The starting design is a 74-residue minibinder with four strands and a helix, and its target is the putative N-acetylmuramoyl-L-alanine amidase of Buchnera aphidicola subsp. Acyrthosiphon pisum. At the outset, the binder cannot be placed on the target with any confidence. All structures and binding outcomes here come from computation, not measurement.

Target sequence: MSKKITILIDAGHGGYDPGAIGIRGLKEKNINIEIALKLEKLLNHDKMFCTILTRHNDSYLSLKKRKQLLKKNQVNFLISIHADSSRKQNVSGASIWIVSKTRINREINNYLKNKSTLLFSKKIENIFKQNKNDFFLKKTILDLQSNNFQKIELDLSKEILKQLEKNTKLNKKYPNYASLGILSSINTPSILIETGFITNILEGKKLKTTNYQNKIANSIYLGLKNYFTKSSYILKK

Starting binder sequence: MRYFYFRRDRRYGYSRRYLLDLNGDGDYEYEIYEFRDDDDTPEDILSRYDDDDYIVIFYYNFFNNRYLVVVRRR

Predicted complex (target, then binder):
């Protein structure tokens, strides 16, 4: 039996950080954790997956603490759950964000200057241990890993967007790229999901409901399941 | 099955070989061949891997004329 796929679910904001605030005081932090808990439940009932959450309640975690879970655990994929906002109240729809190549290249260079300690696969760790001063070899391997992660992030984003579109409006049918700190790990592929605009009156009302949150969580779950079932990556059984 | 061969072979002119399992699934996604100045050219490697089943990627270090030739099955 292959190893389970470990998904780190990051519920954005929390505690004294409400995130975006929508009409009638709706707080992003509450939407994020409610959807994250529903996604956790779906994944935990599937023997293919196991999960780690950054928070289980209304608590604050710094970016550093959220990313420390990647150092402590063998995480295969990180999903950060957010809700979007706009000064224009008619803007709506879910979207997905992937870290920019520029940001990841900066993080690789920072790692190679011995600025941080990260957990890689055992085989990569062994190569790096045996070749401590070989910057060129290490950079080549990290570049290959980064390209592999970018392909995973893109393909998985497309599967999730396909599922989301069945039940929700999409702001954009293709992922966005940005320099986002929560997505900046060089040892774990990751995406950020904006589940909709909390500042849109109609979408904010939907995001507050259990039924709509279940649809979003199920769409994310099905996207993950479809991707990892089709992958040659550990799941052909 | 894990692919863990390749011994140093004078016909191919490489100094070292690395097998990378980036997905952690026990299969190698990449093979990395290391060449240095006095080794044979990467063209010998390319002739083995130049069909539709393989992608070959070059990494070159200008400071010491060192090549890493990366082979990936499509």
């Amino acid at each position: 039996m292959s190893k389970k796929i470990t998904i780190l679910i990051d519920a954005g904001h929390g505690g004294y950080d409400p995130g975006a605030i929508g009409i009638r005081g709706l707080k992003e932090k509450n939407i994020n954790i409610e959807i994250a808990l529903k996604l956790e439940k779906l994944l935990n009932h599937d023997k293919m997956f196991c999960t780690i959450l950054t928070r289980h309640n209304d608590s604050y975690l710094s970016l550093k603490k959220r990313k420390q879970l990647l150092k402590k655990n063998q995480v295969n994929f990180l999903i950060s759950i957010h809700a979007d906002s706009s000064r224009k109240q008619n803007v709506s729809g879910a979207s997905i964000w992937i870290v920019s190549k520029t940001r990841i290249n900066r993080e690789i260079n920072n790692y190679l200057k011995n600025k941080s300690t990260l957990l890689f696969s055992k085989k990569i760790e062994n190569i790096f241990k045996q070749n401590k001063n070989d910057f060129f070899l290490k950079k080549t391997i990290l570049d290959l890993q980064s390209n592999n992660f970018q392909k995973i992030e893109l393909d998985l984003s497309k599967e999730i967007l396909k599922q989301l579109e069945k039940n929700t409006k999409l702001n954009k049918k293709y992922p966005n790229y940005a320099s986002l700190g929560i997505l900046s790990s060089i040892n774990t592929p990751s995406i950020l999901i904006e589940t909709g605009f909390i500042t849109n009156i109609l979408e904010g009302k939907k995001l507050k409901t259990t039924n709509y949150q279940n649809k979003i969580a199920n769409s994310i779950y099905l996207g993950l399941k479809n991707y990892f079932t089709k992958s040659s990556y550990i799941l052909k059984k | 099955m894990r692919y863990f061969y390749f011994r140093r072979d004078r016909r191919y002119g490489y100094s070292r070989r690395y097998l990378l399992d980036l997905n952690g699934d026990g299969d190698y996604e990449y093979e990395i061949y290391e060449f240095r100045d006095d080794d044979d050219t990467p063209e010998d490697i390319l002739s083995r891997y130049d069909d539709d089943d393989y992608i070959v990627i070059f990494y070159y270090n200008f400071f010491n004329n060192r090549y890493l030739v990366v082979v990936r099955r499509r």

Each variant is made from, and compared with, the best design so far, called the template. Changes are always in the binder.

## Variant 1

What follows from Leu20→Ile in the first strand and Tyr28→Trp in a loop?

Result: The pair is disfavored by the calculation, and the starting design remains the template. Isoleucine branches closer to the backbone than leucine, and tryptophan is bulkier than tyrosine. Neither design settles on the target, so no contact explains the loss.

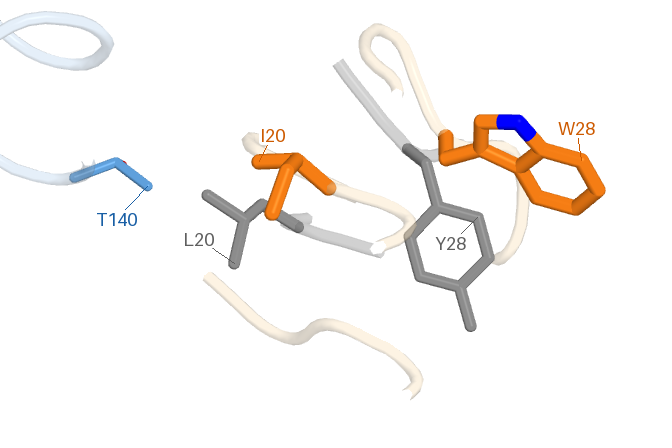
Leu20→Ile and Tyr28→Trp near target Thr140, with the old binder laid onto the new pose; old side chains are gray, new ones orange and target residues blue. The close-ups each come from a single predicted structure, whose polar contacts are dashed; the discussion ignores those that don't recur across predictions.

## Variant 2

How does the design fare with Tyr59→Lys and Asn61→Ala, both in the third strand?

Result: This variant is probably disfavored, and it is set aside. An aromatic ring gives way to a flexible, positively charged chain, and an amide to a methyl group. Placement is uncertain before and after, leaving the cause open.

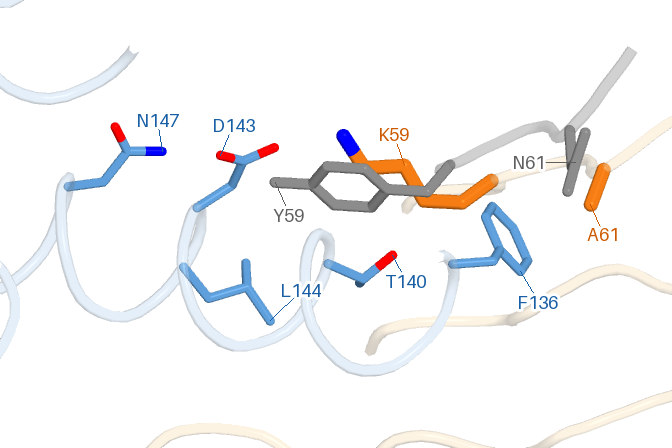
Tyr59→Lys and Asn61→Ala with target Phe136, Thr140, Asp143, Leu144 and Asn147.

## Variant 3

What is the effect of Ile32→Leu in the second strand and Arg66→Lys in the fourth?

Result: The calculation disfavors them, and the template stands. Both preserve the general chemistry, though leucine tends to suit strands less well and lysine offers fewer hydrogen bonds. There is no dependable interface against which to check either idea.

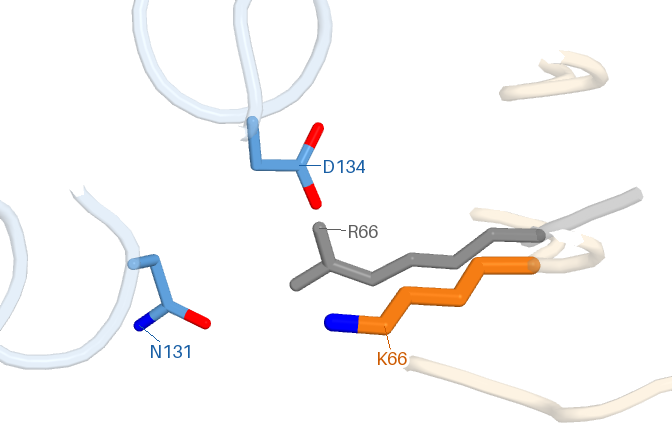
Arg66→Lys with target Asn131 and Asp134, the old binder overlaid on the new pose.

## Variant 4

What happens with the loop changes Leu22→Phe, Gly24→Asp and Asn64→Arg?

Result: The variant comes out about level with the template and is not kept. The loops gain an aromatic ring, an acid and a base, but the binder still finds no well-defined position.

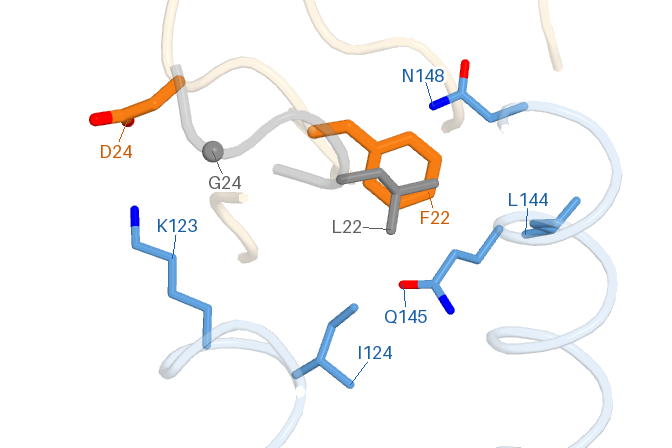
Leu22→Phe and Gly24→Asp with target Lys123, Ile124, Leu144, Gln145 and Asn148.

## Variant 5

How do Leu22→Asn in a loop and Tyr59→Phe in the third strand compare with the template?

Result: They are disfavored by the calculation and dropped. Position 22 turns polar, while position 59 loses its hydrogen-bonding hydroxyl. Either could matter, but neither design has reliable contacts to tell them apart.

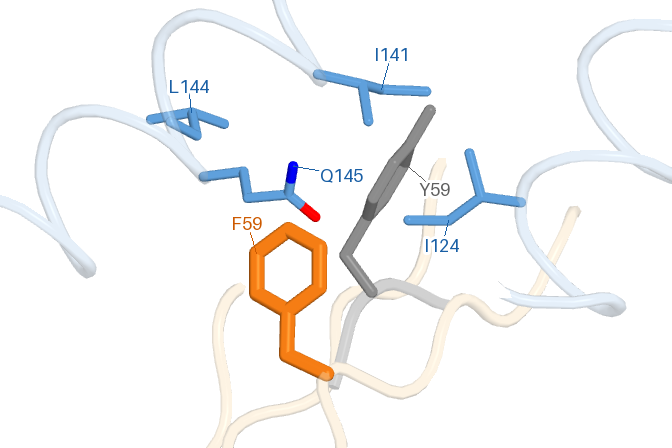
Tyr59→Phe with target Ile124, Ile141, Leu144 and Gln145, the old binder overlaid on the new pose.

## Variant 6

What comes of Leu22→Phe and Asp39→Gly in loops, together with Glu34→Ile in the second strand?

Result: The calculation has no real preference, so the template stays. Removing two acids and adding hydrophobic surface leaves the binder's placement unresolved.

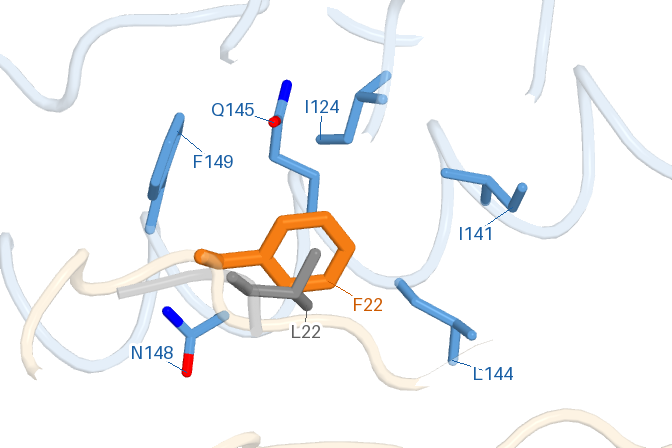
Leu22→Phe with target Ile124, Ile141, Leu144, Gln145, Asn148 and Phe149.

## Variant 7

What if the loop changes Leu22→Phe and Gly24→Asp come with Asn61→Asp in the third strand?

Result: This combination is favored by the calculation and becomes the template. The binder now takes a defined position. Its Phe22 lies against target Ile124, Leu144, Gln145 and Asn148, a partly hydrophobic surface suited to a large ring. Binder Asp24 meets target Ser121 and Lys122, hydrogen-bonding to the latter's backbone, and binder Asp61 rests against target Phe136.

Variant 4 shares both loop changes without a gain. The difference may therefore lie in adding Asp61, in keeping Asn64, or in both.

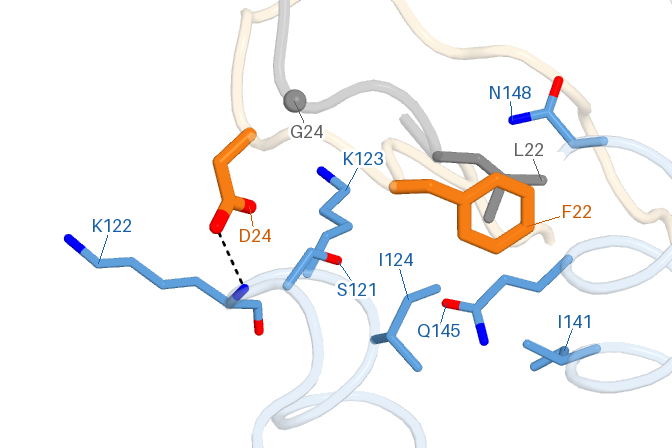
Leu22→Phe and Gly24→Asp with target Ser121, Lys122, Lys123, Ile124, Ile141, Gln145 and Asn148.

## Variant 8

How does this template respond to Phe4→Glu and Asn64→Arg, both in loops?

Result: The calculation strongly disfavors the pair, which is discarded. Neither original residue touches the target consistently, yet the defined placement disappears, so direct contacts do not explain the loss. A charge in place of Phe4 might disturb the binder's own fold. Arg64 is also suspect, since variant 4 carries it and likewise fails to settle.

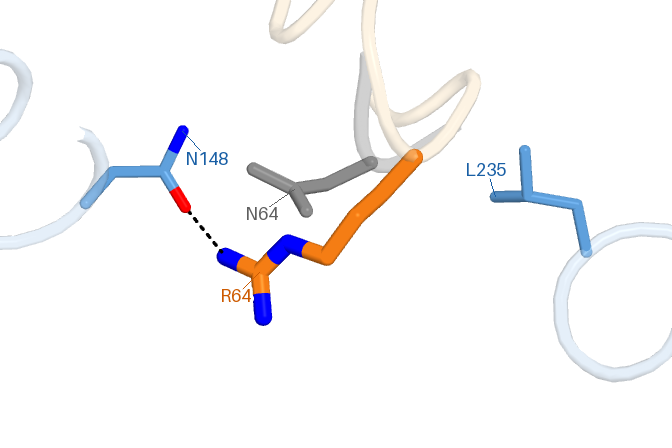
Asn64→Arg with target Asn148 and Leu235, the old binder overlaid on the new pose.

## Variant 9

What do Asp25→Asn in a loop and Val70→Ala in the fourth strand do?

Result: The variant is favored, and both changes are carried forward. Position 25 loses its charge and still only grazes target Leu235, while the smaller Ala70 keeps valine's contact with target Leu144. Elsewhere, binder Leu20 gains contact with target Leu144, and binder Tyr59 now leans against target Asp143. Less bulk at position 70 may let the sheet sit closer to the target helix, although neither change is tested alone.

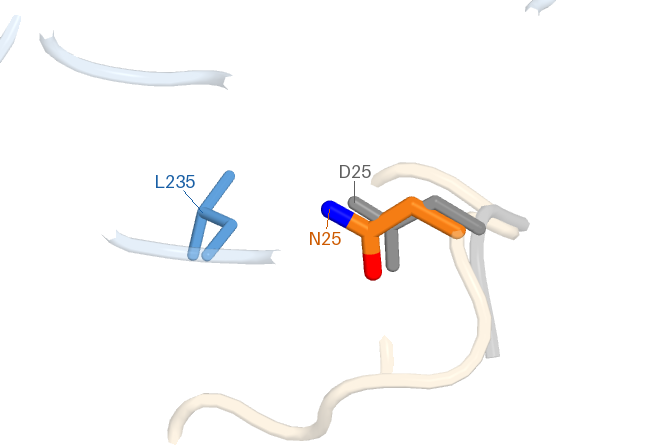
Asp25→Asn with target Leu235.

## Variant 10

What is the outcome of Asp37→Ala and Phe63→Arg in loops, Tyr59→Arg in the third strand and Leu68→Ile in the fourth?

Result: The calculation favors the set, making it the new template. Binder Tyr59 lies against target Phe136, Thr140, Asp143 and Leu144, with a hydrogen bond to Asp143. Its replacement, Arg59, keeps contact with Phe136 and Thr140, hydrogen-bonds to Thr140 and forms a salt bridge with Asp143. Its charge suits that acid, though it also comes near the positive target Lys139. Binder Ile68 retains target Phe136 and Thr140 but gives up Leu137. Positions 37 and 63 have no lasting contact before or after.

The whole binder also shifts. Its Arg16 gains a salt bridge with target Asp134, its Tyr18 a hydrogen bond to target Asn131, and its Leu20 trades target Leu144 for Lys123. Binder Asp21 loses its hold on target Ser121 and Lys123. The gain cannot be assigned to any single change.

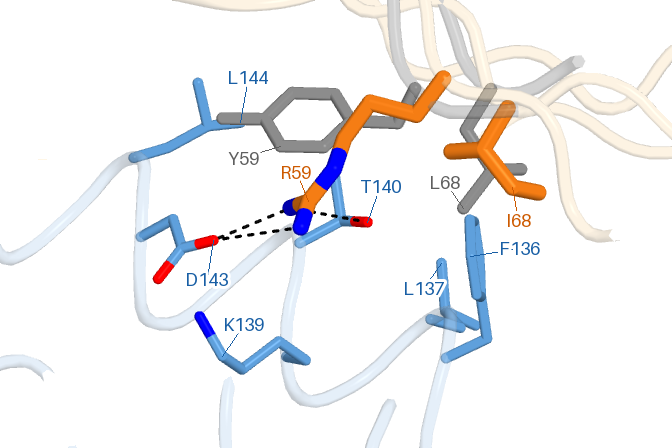
Tyr59→Arg and Leu68→Ile with target Phe136, Leu137, Lys139, Thr140, Asp143 and Leu144.

## Variant 11

What happens when the reversals Asp24→Gly and Arg59→Tyr join Tyr12→Arg in a loop and Leu46→Arg in the helix?

Result: The variant is neither favored nor disfavored, and the template is retained. Binder Tyr59 replaces the salt bridge to target Asp143 with a hydrogen bond and regains target Leu144. Binder Asp24 only brushes target Lys3 and Lys123, whereas Gly24 hydrogen-bonds to that Lys3 through its backbone. Positions 12 and 46 stay out of the interface, and contacts around binder residues 20 to 22 rearrange. Tyrosine and arginine both seem workable at position 59, perhaps because each offers packing surface and a hydrogen-bond donor.

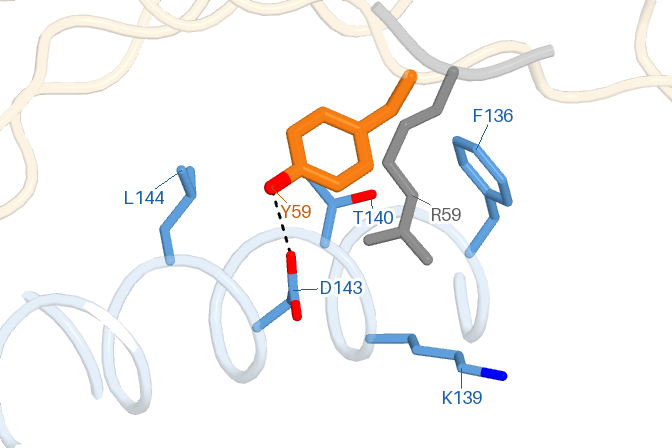
Arg59→Tyr with target Phe136, Lys139, Thr140, Asp143 and Leu144.

## Variant 12

Where do Gly26→Tyr and Tyr28→Asn in a loop, with Arg66→Phe and Arg73→Ser in the fourth strand, leave the design?

Result: It is heavily disfavored by the calculation and is not kept. In the template, binder Tyr28 hydrogen-bonds to the backbone of target Leu144 and lies against Asn147 and Asn148, while binder Arg66 forms a salt bridge with target Asp134. The variant has no clear placement. Asparagine may be too short to stand in for tyrosine, and phenylalanine cannot form a salt bridge. Binder Gly26 and Arg73 make no regular target contact, but replacing them could affect the fold.

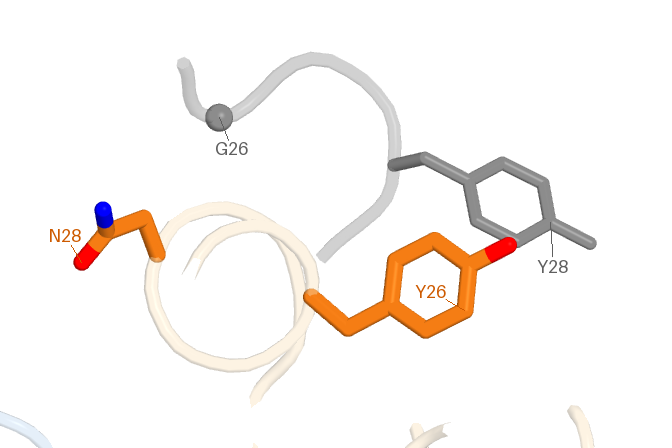
Tyr28→Asn and Gly26→Tyr, the old binder overlaid on the new pose, with no target residue close enough to draw.

## Variant 13

What follows from Asp27→Ile in a loop and Glu34→Ile in the second strand?

Result: The calculation rates this about equal to the template, which stays. Neither acid engages the target steadily, whereas binder Ile27 reaches target Ser232 and Tyr233, and Ile34 reaches target Leu137. Binder Met1 also gains hydrogen bonding with target Gln130. However, binder Arg16 loses target Asn131 and Asp134, and binder Leu20 loses target Lys123. The gains and losses may simply cancel.

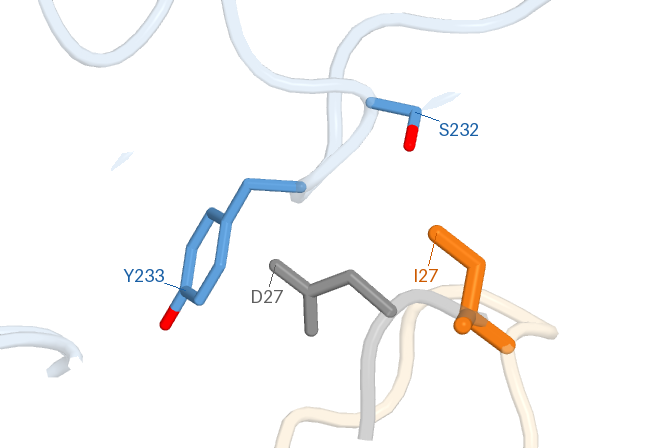
Asp27→Ile with target Ser232 and Tyr233, the old binder overlaid on the new pose.

## Variant 14

How do Arg16→Glu in the first strand, Tyr33→Phe in the second, Asp40→Leu in a loop and Ser47→Arg in the helix fare together?

Result: They are disfavored by a wide margin and dropped. The binder can no longer be placed reliably. Of the original residues, only Arg16 holds the target, through a hydrogen bond to Asn131 and a salt bridge with Asp134. Glutamate there could repel Asp134, though the other changes may contribute indirectly.

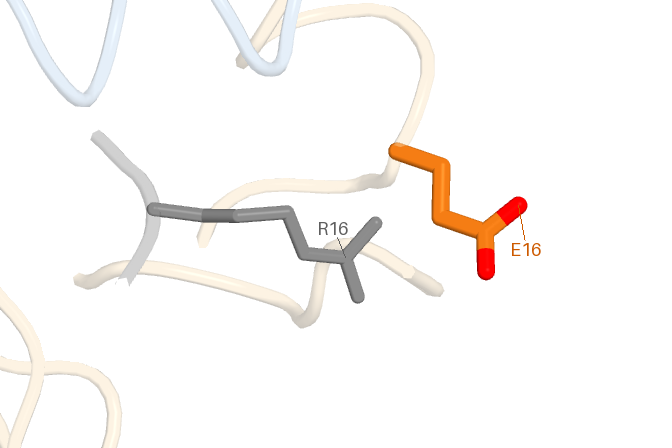
Arg16→Glu, the old binder overlaid on the new pose, with no target residue near enough to show.

## Variant 15

What is the effect of Arg16→Gln and Glu34→Ile in the strands, Ala37→Asn in a loop and Leu46→Ala in the helix?

Result: The calculation finds little to choose between variant and template, so the template remains. Binder Gln16 loses arginine's links to target Asn131 and Asp134, while Ile34 again meets target Leu137. Positions 37 and 46 stay clear of the target, and contacts around binder residues 20 to 22 rearrange. The Arg16 salt bridge thus appears replaceable, suggesting that variant 14 suffers from charge reversal or its other changes more than from losing that bridge.

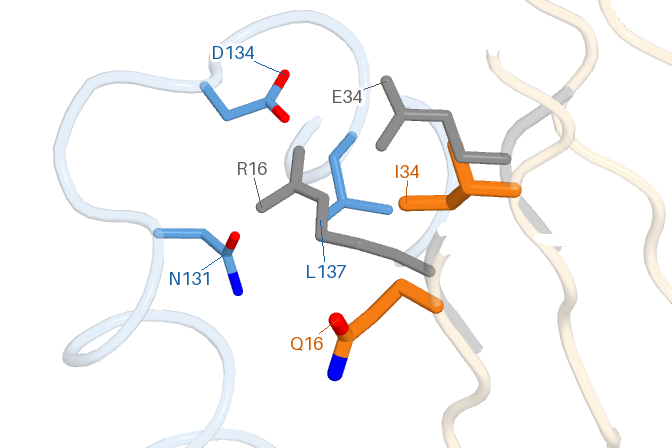
Arg16→Gln and Glu34→Ile with target Asn131, Asp134 and Leu137.

## The final design

The best design is variant 10, which the calculation strongly favors over the start. It carries Leu22→Phe, Gly24→Asp, Asp25→Asn, Asp37→Ala, Tyr59→Arg, Asn61→Asp, Phe63→Arg, Leu68→Ile and Val70→Ala. Its interface is predicted with moderate confidence.

Final binder sequence: MRYFYFRRDRRYGYSRRYLLDFNDNGDYEYEIYEFRADDDTPEDILSRYDDDDYIVIFRYDFRNNRYIVAVRRR

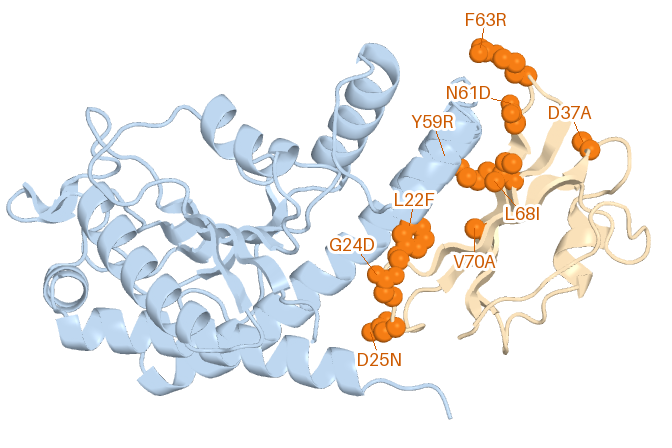
The whole final complex, with the target pale blue, the binder pale orange and side chains that differ from the start as orange spheres.

## What this target wants

The predictions favor a sheet and adjoining loop that cover the target's helical patch of Ile124, Ile127, Phe136, Leu137, Ile141 and Leu144. Aromatic or aliphatic side chains provide this cover at binder Tyr18, Leu20, Phe22, Tyr30, Ile32 and Ile68, and a small alanine suffices at position 70.

Around the patch, the favored design supplies polar partners. Binder Tyr28 hydrogen-bonds to the backbone of target Leu144, and binder Asn23 to target Asn148. Arginine or tyrosine at position 59 engages target Asp143. Binder Arg16 and Arg66 pair with target Asp134, although glutamine is tolerated at position 16 alongside Ile34. Binder Asp61, against target Phe136, belongs to the favored combination despite lying near Asp134.

The predictions argue against the sets that put an acid at position 16, remove Tyr28 and Arg66 together, or combine Glu4 with Arg64, though none isolates a single culprit. Extra hydrophobic contact from positions 27 and 34 brings no clear gain in predicted binding.